Supplementary note: mutations in a nanobody modelled against a MaoC-like protein from Pseudomonadota

The target is a MaoC-like protein from Pseudomonadota, and the sequence used here may be one domain of it. The binder is a nanobody (VHH). Both the structures and the effects on binding described here are computed, not measured, so each should be read as a prediction. Residues are numbered sequentially along each chain shown, not by an antibody scheme.

Target sequence: MSEQIWFEDFEPGRVLESPPRRITVEDIDRYAALTGEDHPVHMDEEFARAAGFRGRIAHGLFALALVEGLKARMGGFDRSVIASLGWDKVRFLAPLEPGDEVRLRLELVEKRPSSKPGRGVATERGSLVKADGTVVVTGDHAIILLNRPG

Starting nanobody: QVQLVESGGGVVQTGDSLMLSCTVSGHTFGILAMGWFRQTPRKQREFVAAINPDTGEPIYGNSVKGRFTVSRDNAKNMVYLRMNSLKPEDTAVYFCAVLKLVGDPDDFGDLKVYWGQGTQVTVSS

This is the structural model for those sequences.
């Protein structure tokens, strides 16, 4: 388990990175089955290739969901974060394709104390980045972050 | 938005040819692919053919390769499907489809598929 990042430990300007994850066609199939979004660009190889892709591409929102999943695998926020306040400035910048290897790049952007004791509000910027440096999706995530216990 | 209107369906005999047309209108900027799907009551929707509007390169489903031709008329904003050597297995509702990038032109954005209402093709023995 990585060292826990409490409000006091949240240093604006710091960048954290997750372990890598490879994307598969099974990921696309599972997301489509779960959500019901089965548009042909995600499900049909030939249609995707006609559009200029190498094959089927993952859903944009799956790529955003991976930001949170990779954050969990990175560790450090499982006890200190108690709520998500929402996402802002989400931009989909490149397709995510089976075989891609991605990591989360998480920038700690800013924080402020809350009017409620024992916590503050923090903003992090998450980017899903391919091995070659291509940014797939980026967005700002506001979270409620607890002060260190004790 | 984008509007798609198909025409040209009908009843034909095995071995006949038929041409389907699809008029694409509305906000046509950002189209990445134009093509055709088909569906029978018993099967999932099947890819038939598509064309890349930038390169003109066609792609065909395996069941229709060599028999069907997809083409585009840029001046008329139309996409066509010429169907030769029709078989009873080609009987289906044929849908025109367009893949369009929606959102900010500087982003990859959201991808949306637009569908026509479909046109019936029936191939008799």
């Amino acid at each position: 388990m990585s060292e826990q990042i409490w409000f006091e430990d949240f240093e604006p300007g710091r960048v954290l990175e997750s372990p890598p994850r490879r994307i598969t066609v099974e990921d696309i199939d599972r997301y489509a089955a779960l959500t019901g979004e089965d548009h042909p660009v995600h499900m049909d190889e030939e249609f995707a290739r006609a559009a200029g892709f190498r094959g089927r591409i993952a859903h944009g929102l799956f790529a955003l969901a991976l930001v949170e999943g990779l954050k969990a695998r990175m560790g450090g926020f499982d006890r200190s974060v108690i709520a998500s306040l929402g996402w802002d400035k989400v931009r989909f910048l490149a397709p995510l394709e089976p075989g891609d290897e991605v990591r989360l790049r998480l920038e700690l952007v800013e924080k402020r104390p809350s009017s409620k004791p024992g916590r503050g509000v923090a903003t992090e910027r998450g980017s899903l980045v391919k091995a070659d440096g291509t940014v797939v999706v980026t967005g700002d995530h506001a979270i409620i972050l607890l002060n260190r216990p004790g | 938005q984008v509007q798609l209107v198909e025409s040209g369906g009908g009843v034909v005999q095995t071995g006949d040819s038929l041409m389907l047309s699809c008029t694409v209108s509305g906000h046509t900027f950002g189209i990445l692919a134009m093509g055709w799907f088909r569906q029978t009551p018993r099967k999932q929707r099947e890819f038939v053919a598509a064309i890349n509007p930038d390169t003109g390169e066609p792609i065909y489903g395996n069941s229709v390769k060599g028999r069907f031709t997809v083409s585009r008329d840029n001046a008329k904003n139309m996409v066509y499907l010429r169907m030769n050597s029709l078989k009873p297995e080609d009987t289906a509702v044929y849908f025109c489809a367009v893949l369009k990038l929606v959102g900010d032109p500087d982003d990859f954005g959201d991808l949306k598929v637009y569908w026509g209402q479909g046109t019936q093709v029936t191939v008799s023995s």

In the starting model, the nanobody sits on a helical surface of the target and the loops beside it. Its framework residues F37, F47 and W115 lie against target residues P40, D44, E46 and F47. From CDR1, L32 touches target A51, and A33 fits against target F47, A50 and A51. From CDR2, N52 hydrogen-bonds to the backbone of target A50, while I59 covers target E46, R49 and A50. CDR3 supplies the rest. L99, L111 and V113 make nonpolar contacts with the helical face and nearby loops, D104 and D107 form salt bridges with target R91, and F108 rests on target F53, L93, A94 and P95. The backbones of F108 and G109 hydrogen-bond with the backbone of target F92. This design is the first reference.

The first candidate carries D107E/F108L/V113M, all in CDR3. It is expected to be a much weaker binder than the reference. In the reference, D107 pairs with target R91, F108 covers the F53 and L93–P95 patch, and V113 touches target H39 and P40. The candidate's model does not settle into a trustworthy pose, so its new contacts cannot be read. E107 keeps the negative charge but is longer, which may disturb a close fit; the three mutations are not separated here.

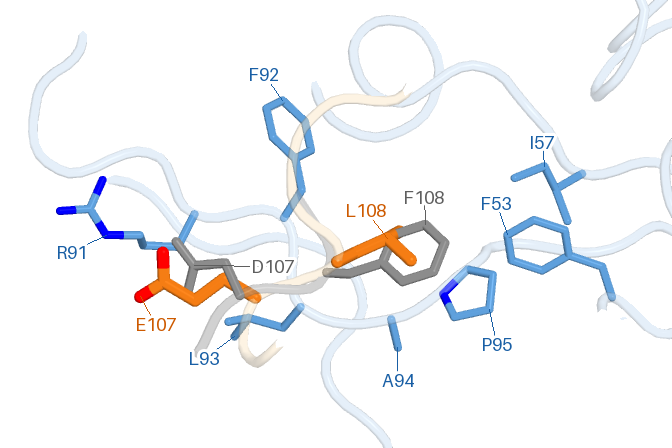
Close-up of D107E and F108L near target residues R91, F92, L93, A94 and P95, with the old side chain in gray, the new one in orange and the target's residues in blue. Dashes in these pictures mark polar contacts in a single prediction; the text follows the consensus of the predictions, so the two can differ.

The next candidate, I51R/D107E/F108L, starts from the same reference and is also expected to be a much weaker binder. I51, in CDR2, has no steady contact with the target, so R51 places a charged side chain where the reference has a nonpolar one. D107 and F108 have the roles already described. Again the modelled pose is too uncertain to show what replaces them, and the contacts cannot apportion the loss.

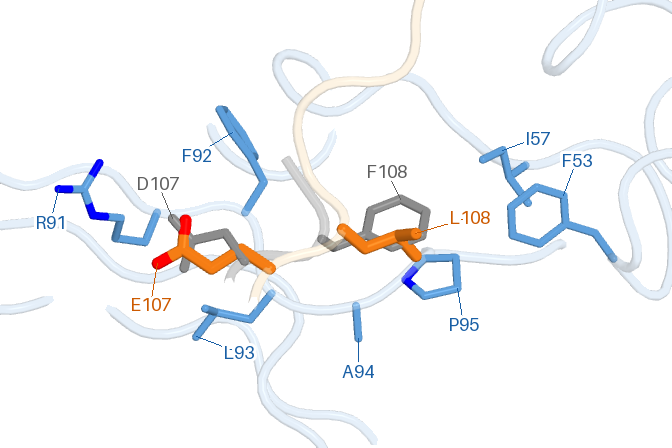
Close-up of D107E and F108L near target residues F53, R91, F92, L93, A94 and P95.

L32V/V98T/L99I changes CDR1 and the start of CDR3. Against the unchanged reference, a much weaker binder is expected. L32 touches target A51, L99 packs against target V41 and F47, and V98 only grazes F47. The replacements are smaller, more polar or differently branched, and they may fill this nonpolar area less well. That is only an inference, because the candidate has no dependable pose.

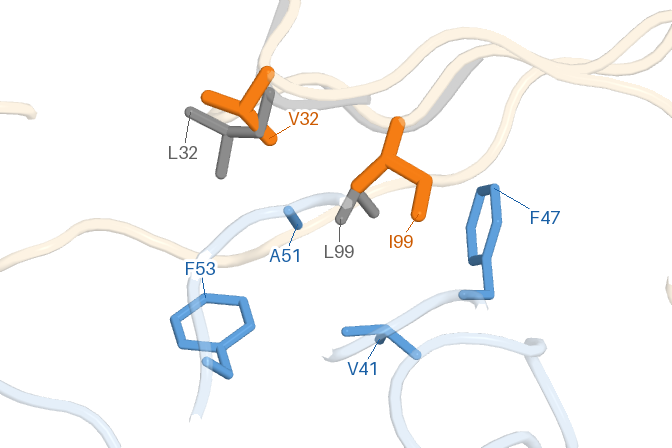
Close-up of L32V and L99I near target residues V41, F47, A51 and F53, with the variant laid onto the earlier design's pose.

D107E/F108L is then tested as a pair, without a third mutation. This candidate, too, is expected to be a much weaker binder than the reference. The pair alone is therefore enough for a large predicted loss, with neither V113M nor I51R needed. It puts at risk the salt bridge to target R91 and the aromatic contact with target F53, L93, A94 and P95, but the uncertain pose does not show which change matters more.

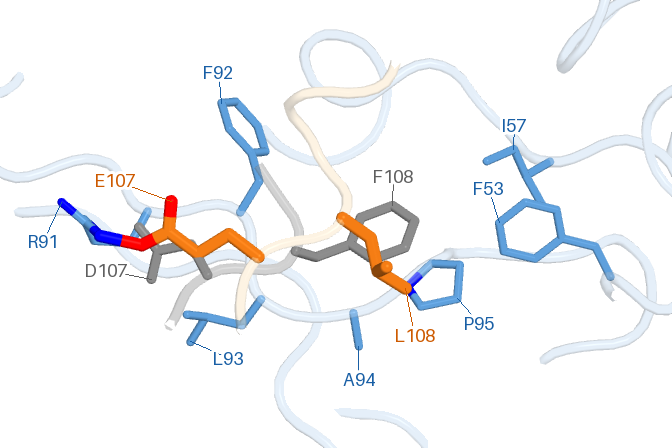
Close-up of D107E and F108L near target residues F53, R91, F92, L93, A94 and P95.

In D106N/D107P/D110N, three acidic CDR3 residues become uncharged. The candidate is expected to be a weaker binder, though the drop is less severe than the preceding ones. D106 and D110 have no steady contact in the reference, whereas D107 pairs with target R91. Proline cannot form that salt bridge, which is a likely part of the loss. The new pose is not reliable enough to confirm it.

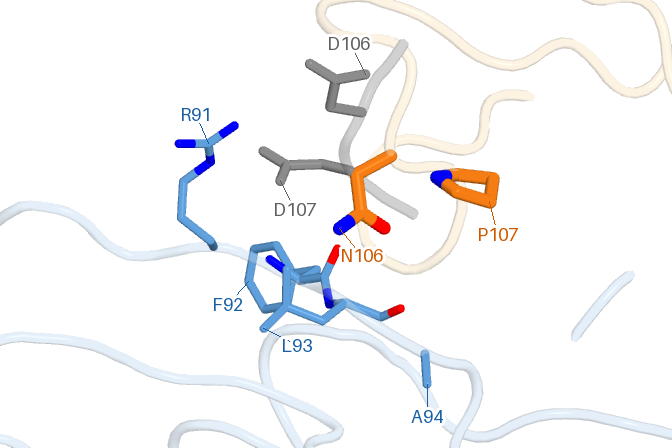
Close-up of D106N and D107P near target residues R91, F92, L93 and A94, with the variant laid onto the earlier design's pose.

T28I/P53G/V113M combines one mutation from each CDR. It is expected to be a stronger binder than the reference and takes its place, so I28, G53 and M113 are carried forward. Positions 28 and 53 have no steady target contact before or after. V113 touches target H39 and P40; M113 touches P40 and F47. The longer, flexible methionine may reach the aromatic F47 better, but the gain belongs to the set, since no mutation is tested alone.

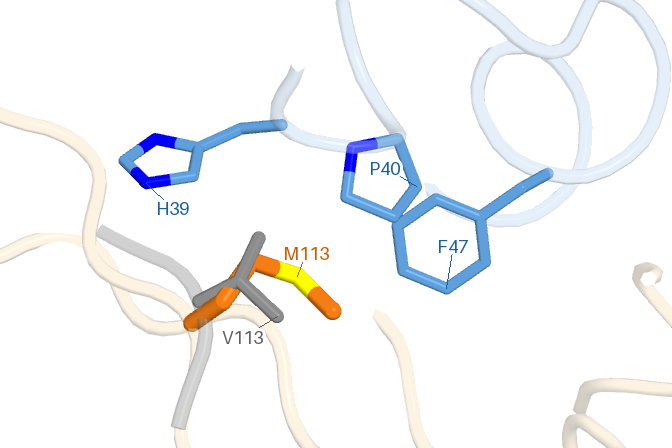
Close-up of V113M near target residues H39, P40 and F47.

On this new reference, I59Y/F108L changes CDR2 and CDR3. A stronger binder is again expected, and Y59 and L108 join the mutations carried forward. Y59 stays against target R49 and A50 but gives up the contact I59 makes with E46. L108 leaves F53 and L93, keeps A94 and P95, and gains packing on F92 along with a backbone hydrogen bond to it. The unchanged D107 also gains a side-chain hydrogen bond to the backbone of F92. These added polar contacts may account for some of the gain, which the two mutations share.

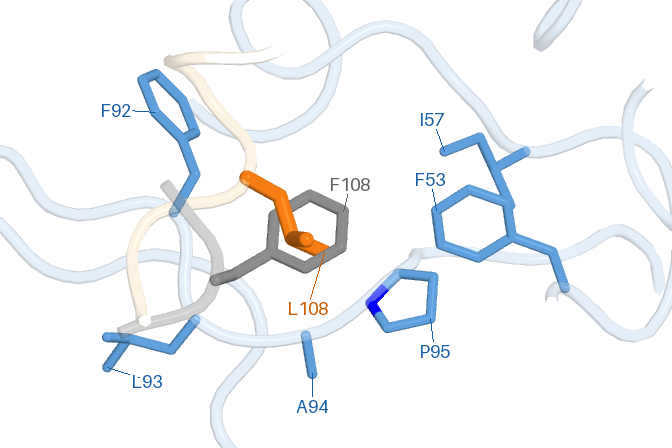
Close-up of F108L near target residues F53, F92, L93, A94 and P95.

Y59I/L108F/M113L restores the starting residues at two positions and tries leucine at the third. Relative to the reference, it is expected to be a much weaker binder. The contacts only partly explain this. I59 regains target E46, F108 regains F53 and L93 and keeps the backbone hydrogen bond to F92, and L113 touches the same residues as M113. What disappears is the hydrogen bond from the D107 side chain to the F92 backbone, a small change for so large a predicted drop.

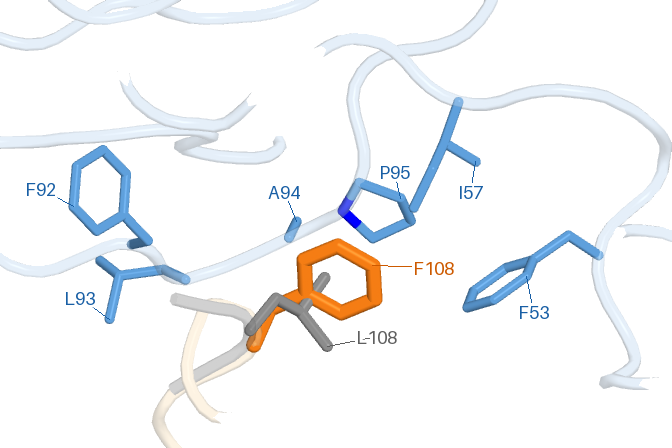
Close-up of L108F near target residues F53, F92, L93, A94 and P95.

L32G/L111A trims two nonpolar side chains, one in CDR1 and one in CDR3. The result is expected to be a weaker binder than the reference. L32 packs against target A51 and L111 against target F53; G32 and A111 make only glancing contacts. Losing nonpolar surface at both places is a plausible cause. A new salt bridge from binder R45 to target D38, and contact between L108 and target L93, do not make up for it in the prediction.

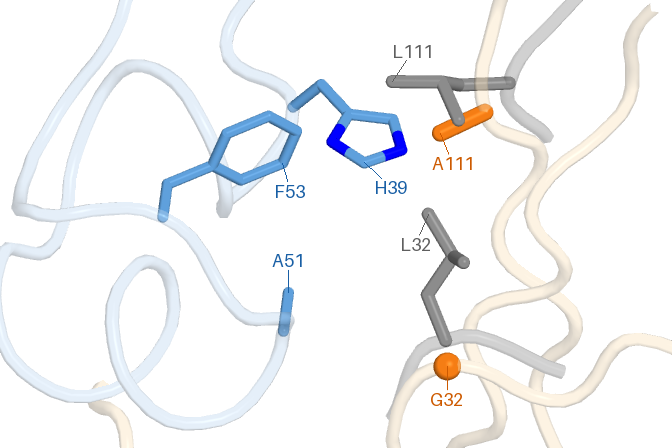
Close-up of L32G and L111A near target residues H39, A51 and F53.

Y59F/L99I/D104N makes three modest changes. The candidate is expected to bind about as well as the reference, which stays in place. F59 keeps the contacts of Y59 with target R49 and A50, and I99 keeps those of L99 with V41 and F47. N104 loses the salt bridge to target R91, as an uncharged side chain must, and A33 no longer packs on F47. The similar shapes at 59 and 99 may help to hold the prediction level, although one effect could be masking another.

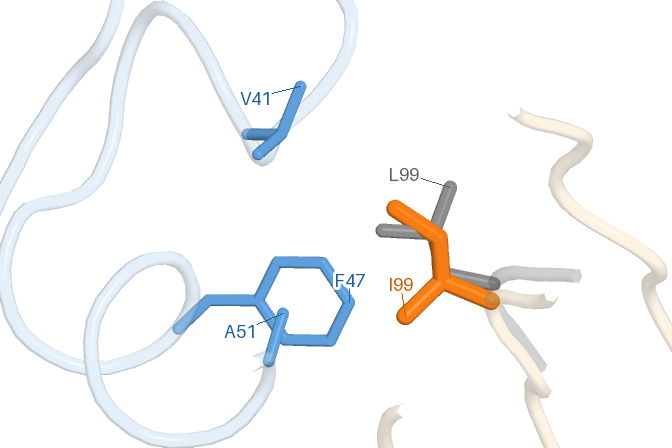
Close-up of L99I near target residues V41, F47 and A51.

G53P/L108F/M113V returns three positions to their starting residues while keeping I28 and Y59. It is expected to be a weaker binder than the reference. Position 53 still has no steady contact. F108 reaches target F53 and L93 but loses its packing on F92, and V113 loses F47, which M113 touches. Binder R45 gains polar contacts with target D38 and D44. The shorter valine may contribute to the loss, but the contacts do not settle the matter.

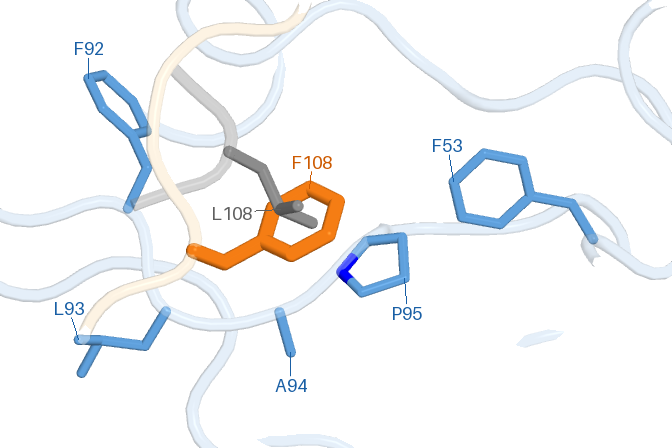
Close-up of L108F near target residues F53, F92, L93, A94 and P95.

With Y59G/D107M, the candidate is expected to be a weaker binder than the reference. G59 barely reaches target A50 and no longer covers R49. M107 still lies against target R91, but it forms neither the salt bridge nor the hydrogen bond to the F92 backbone that D107 provides. L32 and A33 also lose contacts with A51 and A50, respectively. Removing a large side chain at one position and a charge at the other fits the predicted drop, with the two effects unseparated.

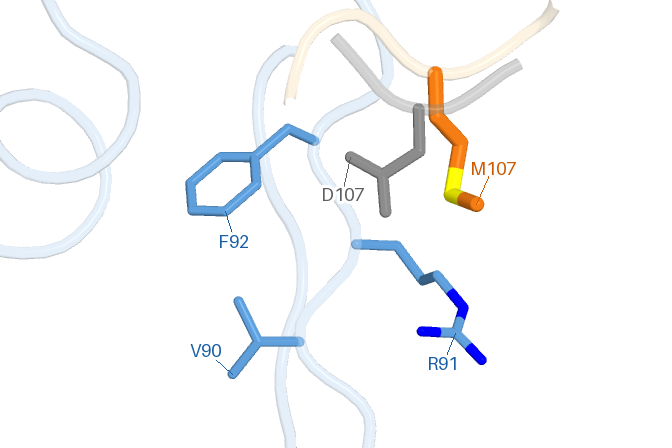
Close-up of D107M near target residues V90, R91 and F92.

L32F/L99I enlarges a CDR1 side chain and reshapes one in CDR3. Little change is expected, with the candidate roughly on a par with the reference, which is kept. F32 holds target A51 and adds F53, I99 keeps V41 and F47, and A33 loses its contact with F47. The extra aromatic contact and the lost one may offset each other.

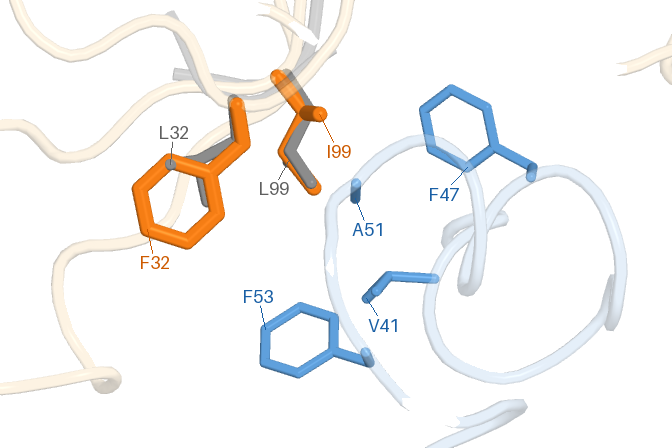
Close-up of L32F and L99I near target residues V41, F47, A51 and F53.

A33M/Y59L/D107Q is expected to be a much weaker binder than the reference. A33 is a small residue set against target F47, A50 and A51, so the bulkier methionine may crowd that spot. Leucine removes the aromatic ring at 59, and glutamine removes the charge that pairs with target R91. No reliable pose emerges, so the share of each mutation remains unknown.

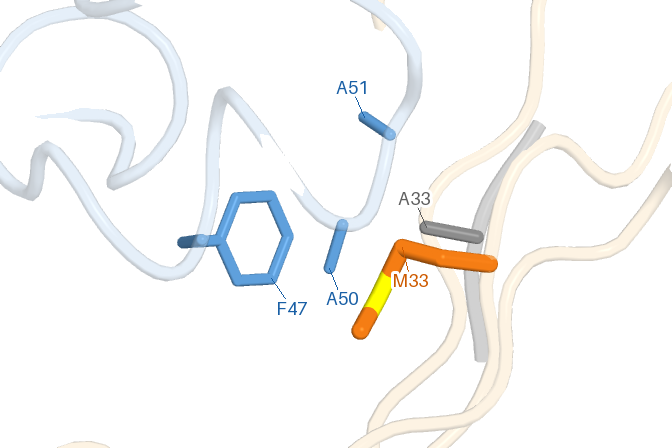
Close-up of A33M near target residues F47, A50 and A51.

Y59V/L99V/D107E is likewise expected to be a much weaker binder, and the reference stands. V59 gives up target R49 for E46, and V99 loses V41. E107 keeps the salt bridge to target R91 and gains contact with L93, but it loses the hydrogen bond to the F92 backbone. D104 also loses its salt bridge with R91. Charge alone at 107 therefore does not preserve the prediction in this combination; the shorter side chains at 59 and 99 may add to the loss.

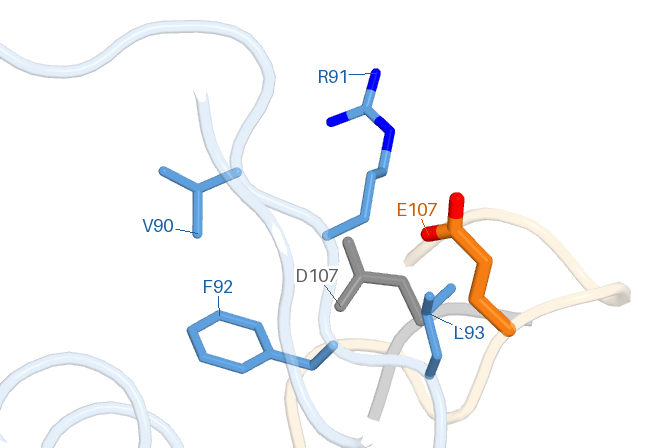
Close-up of D107E near target residues V90, R91, F92 and L93.

The best design overall is the reference formed by I59Y/F108L on top of T28I/P53G/V113M. It is expected to be a much stronger binder than the starting nanobody, and its modelled interface carries moderate confidence.

Final nanobody: QVQLVESGGGVVQTGDSLMLSCTVSGHIFGILAMGWFRQTPRKQREFVAAINGDTGEPYYGNSVKGRFTVSRDNAKNMVYLRMNSLKPEDTAVYFCAVLKLVGDPDDLGDLKMYWGQGTQVTVSS

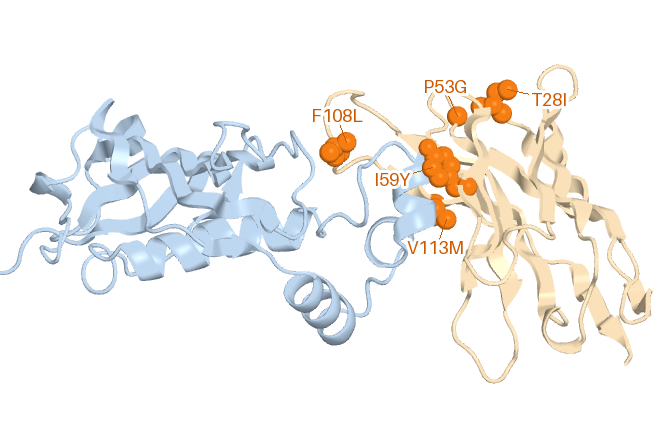
The whole final complex, with the target in pale blue, the binder in pale orange and the side chains that differ from the start shown as orange spheres.

The predictions favor a binder that joins a nonpolar surface to a precise acidic contact. Around target V41, F47, A51 and F53, they favor nonpolar side chains at binder positions 32, 99 and 111. Isoleucine at 99 and phenylalanine at 32 appear tolerated, while cutting 32 and 111 down together is unfavorable. A33 is best left small, though the one larger residue tried there came with other mutations.

At position 59, an aromatic side chain over target R49 and A50 is favored: tyrosine and phenylalanine hold up, while every candidate replacing tyrosine with glycine or an aliphatic residue is predicted to be weaker, always alongside other mutations. Methionine at 113, near target H39, P40 and F47, belongs to the best design, but its own effect is not isolated.

The clearest caution concerns D107, which faces target R91 and F92. Glutamate, proline, methionine and glutamine all appear only in candidates predicted to be weaker, so aspartate is the residue to keep, even though none was tested alone. D104 seems more forgiving, since losing its salt bridge came with no clear change. Leucine at 108 is favored alongside Y59 and D107, but not when paired with D107E in the starting design, so its value seems to depend on its neighbors.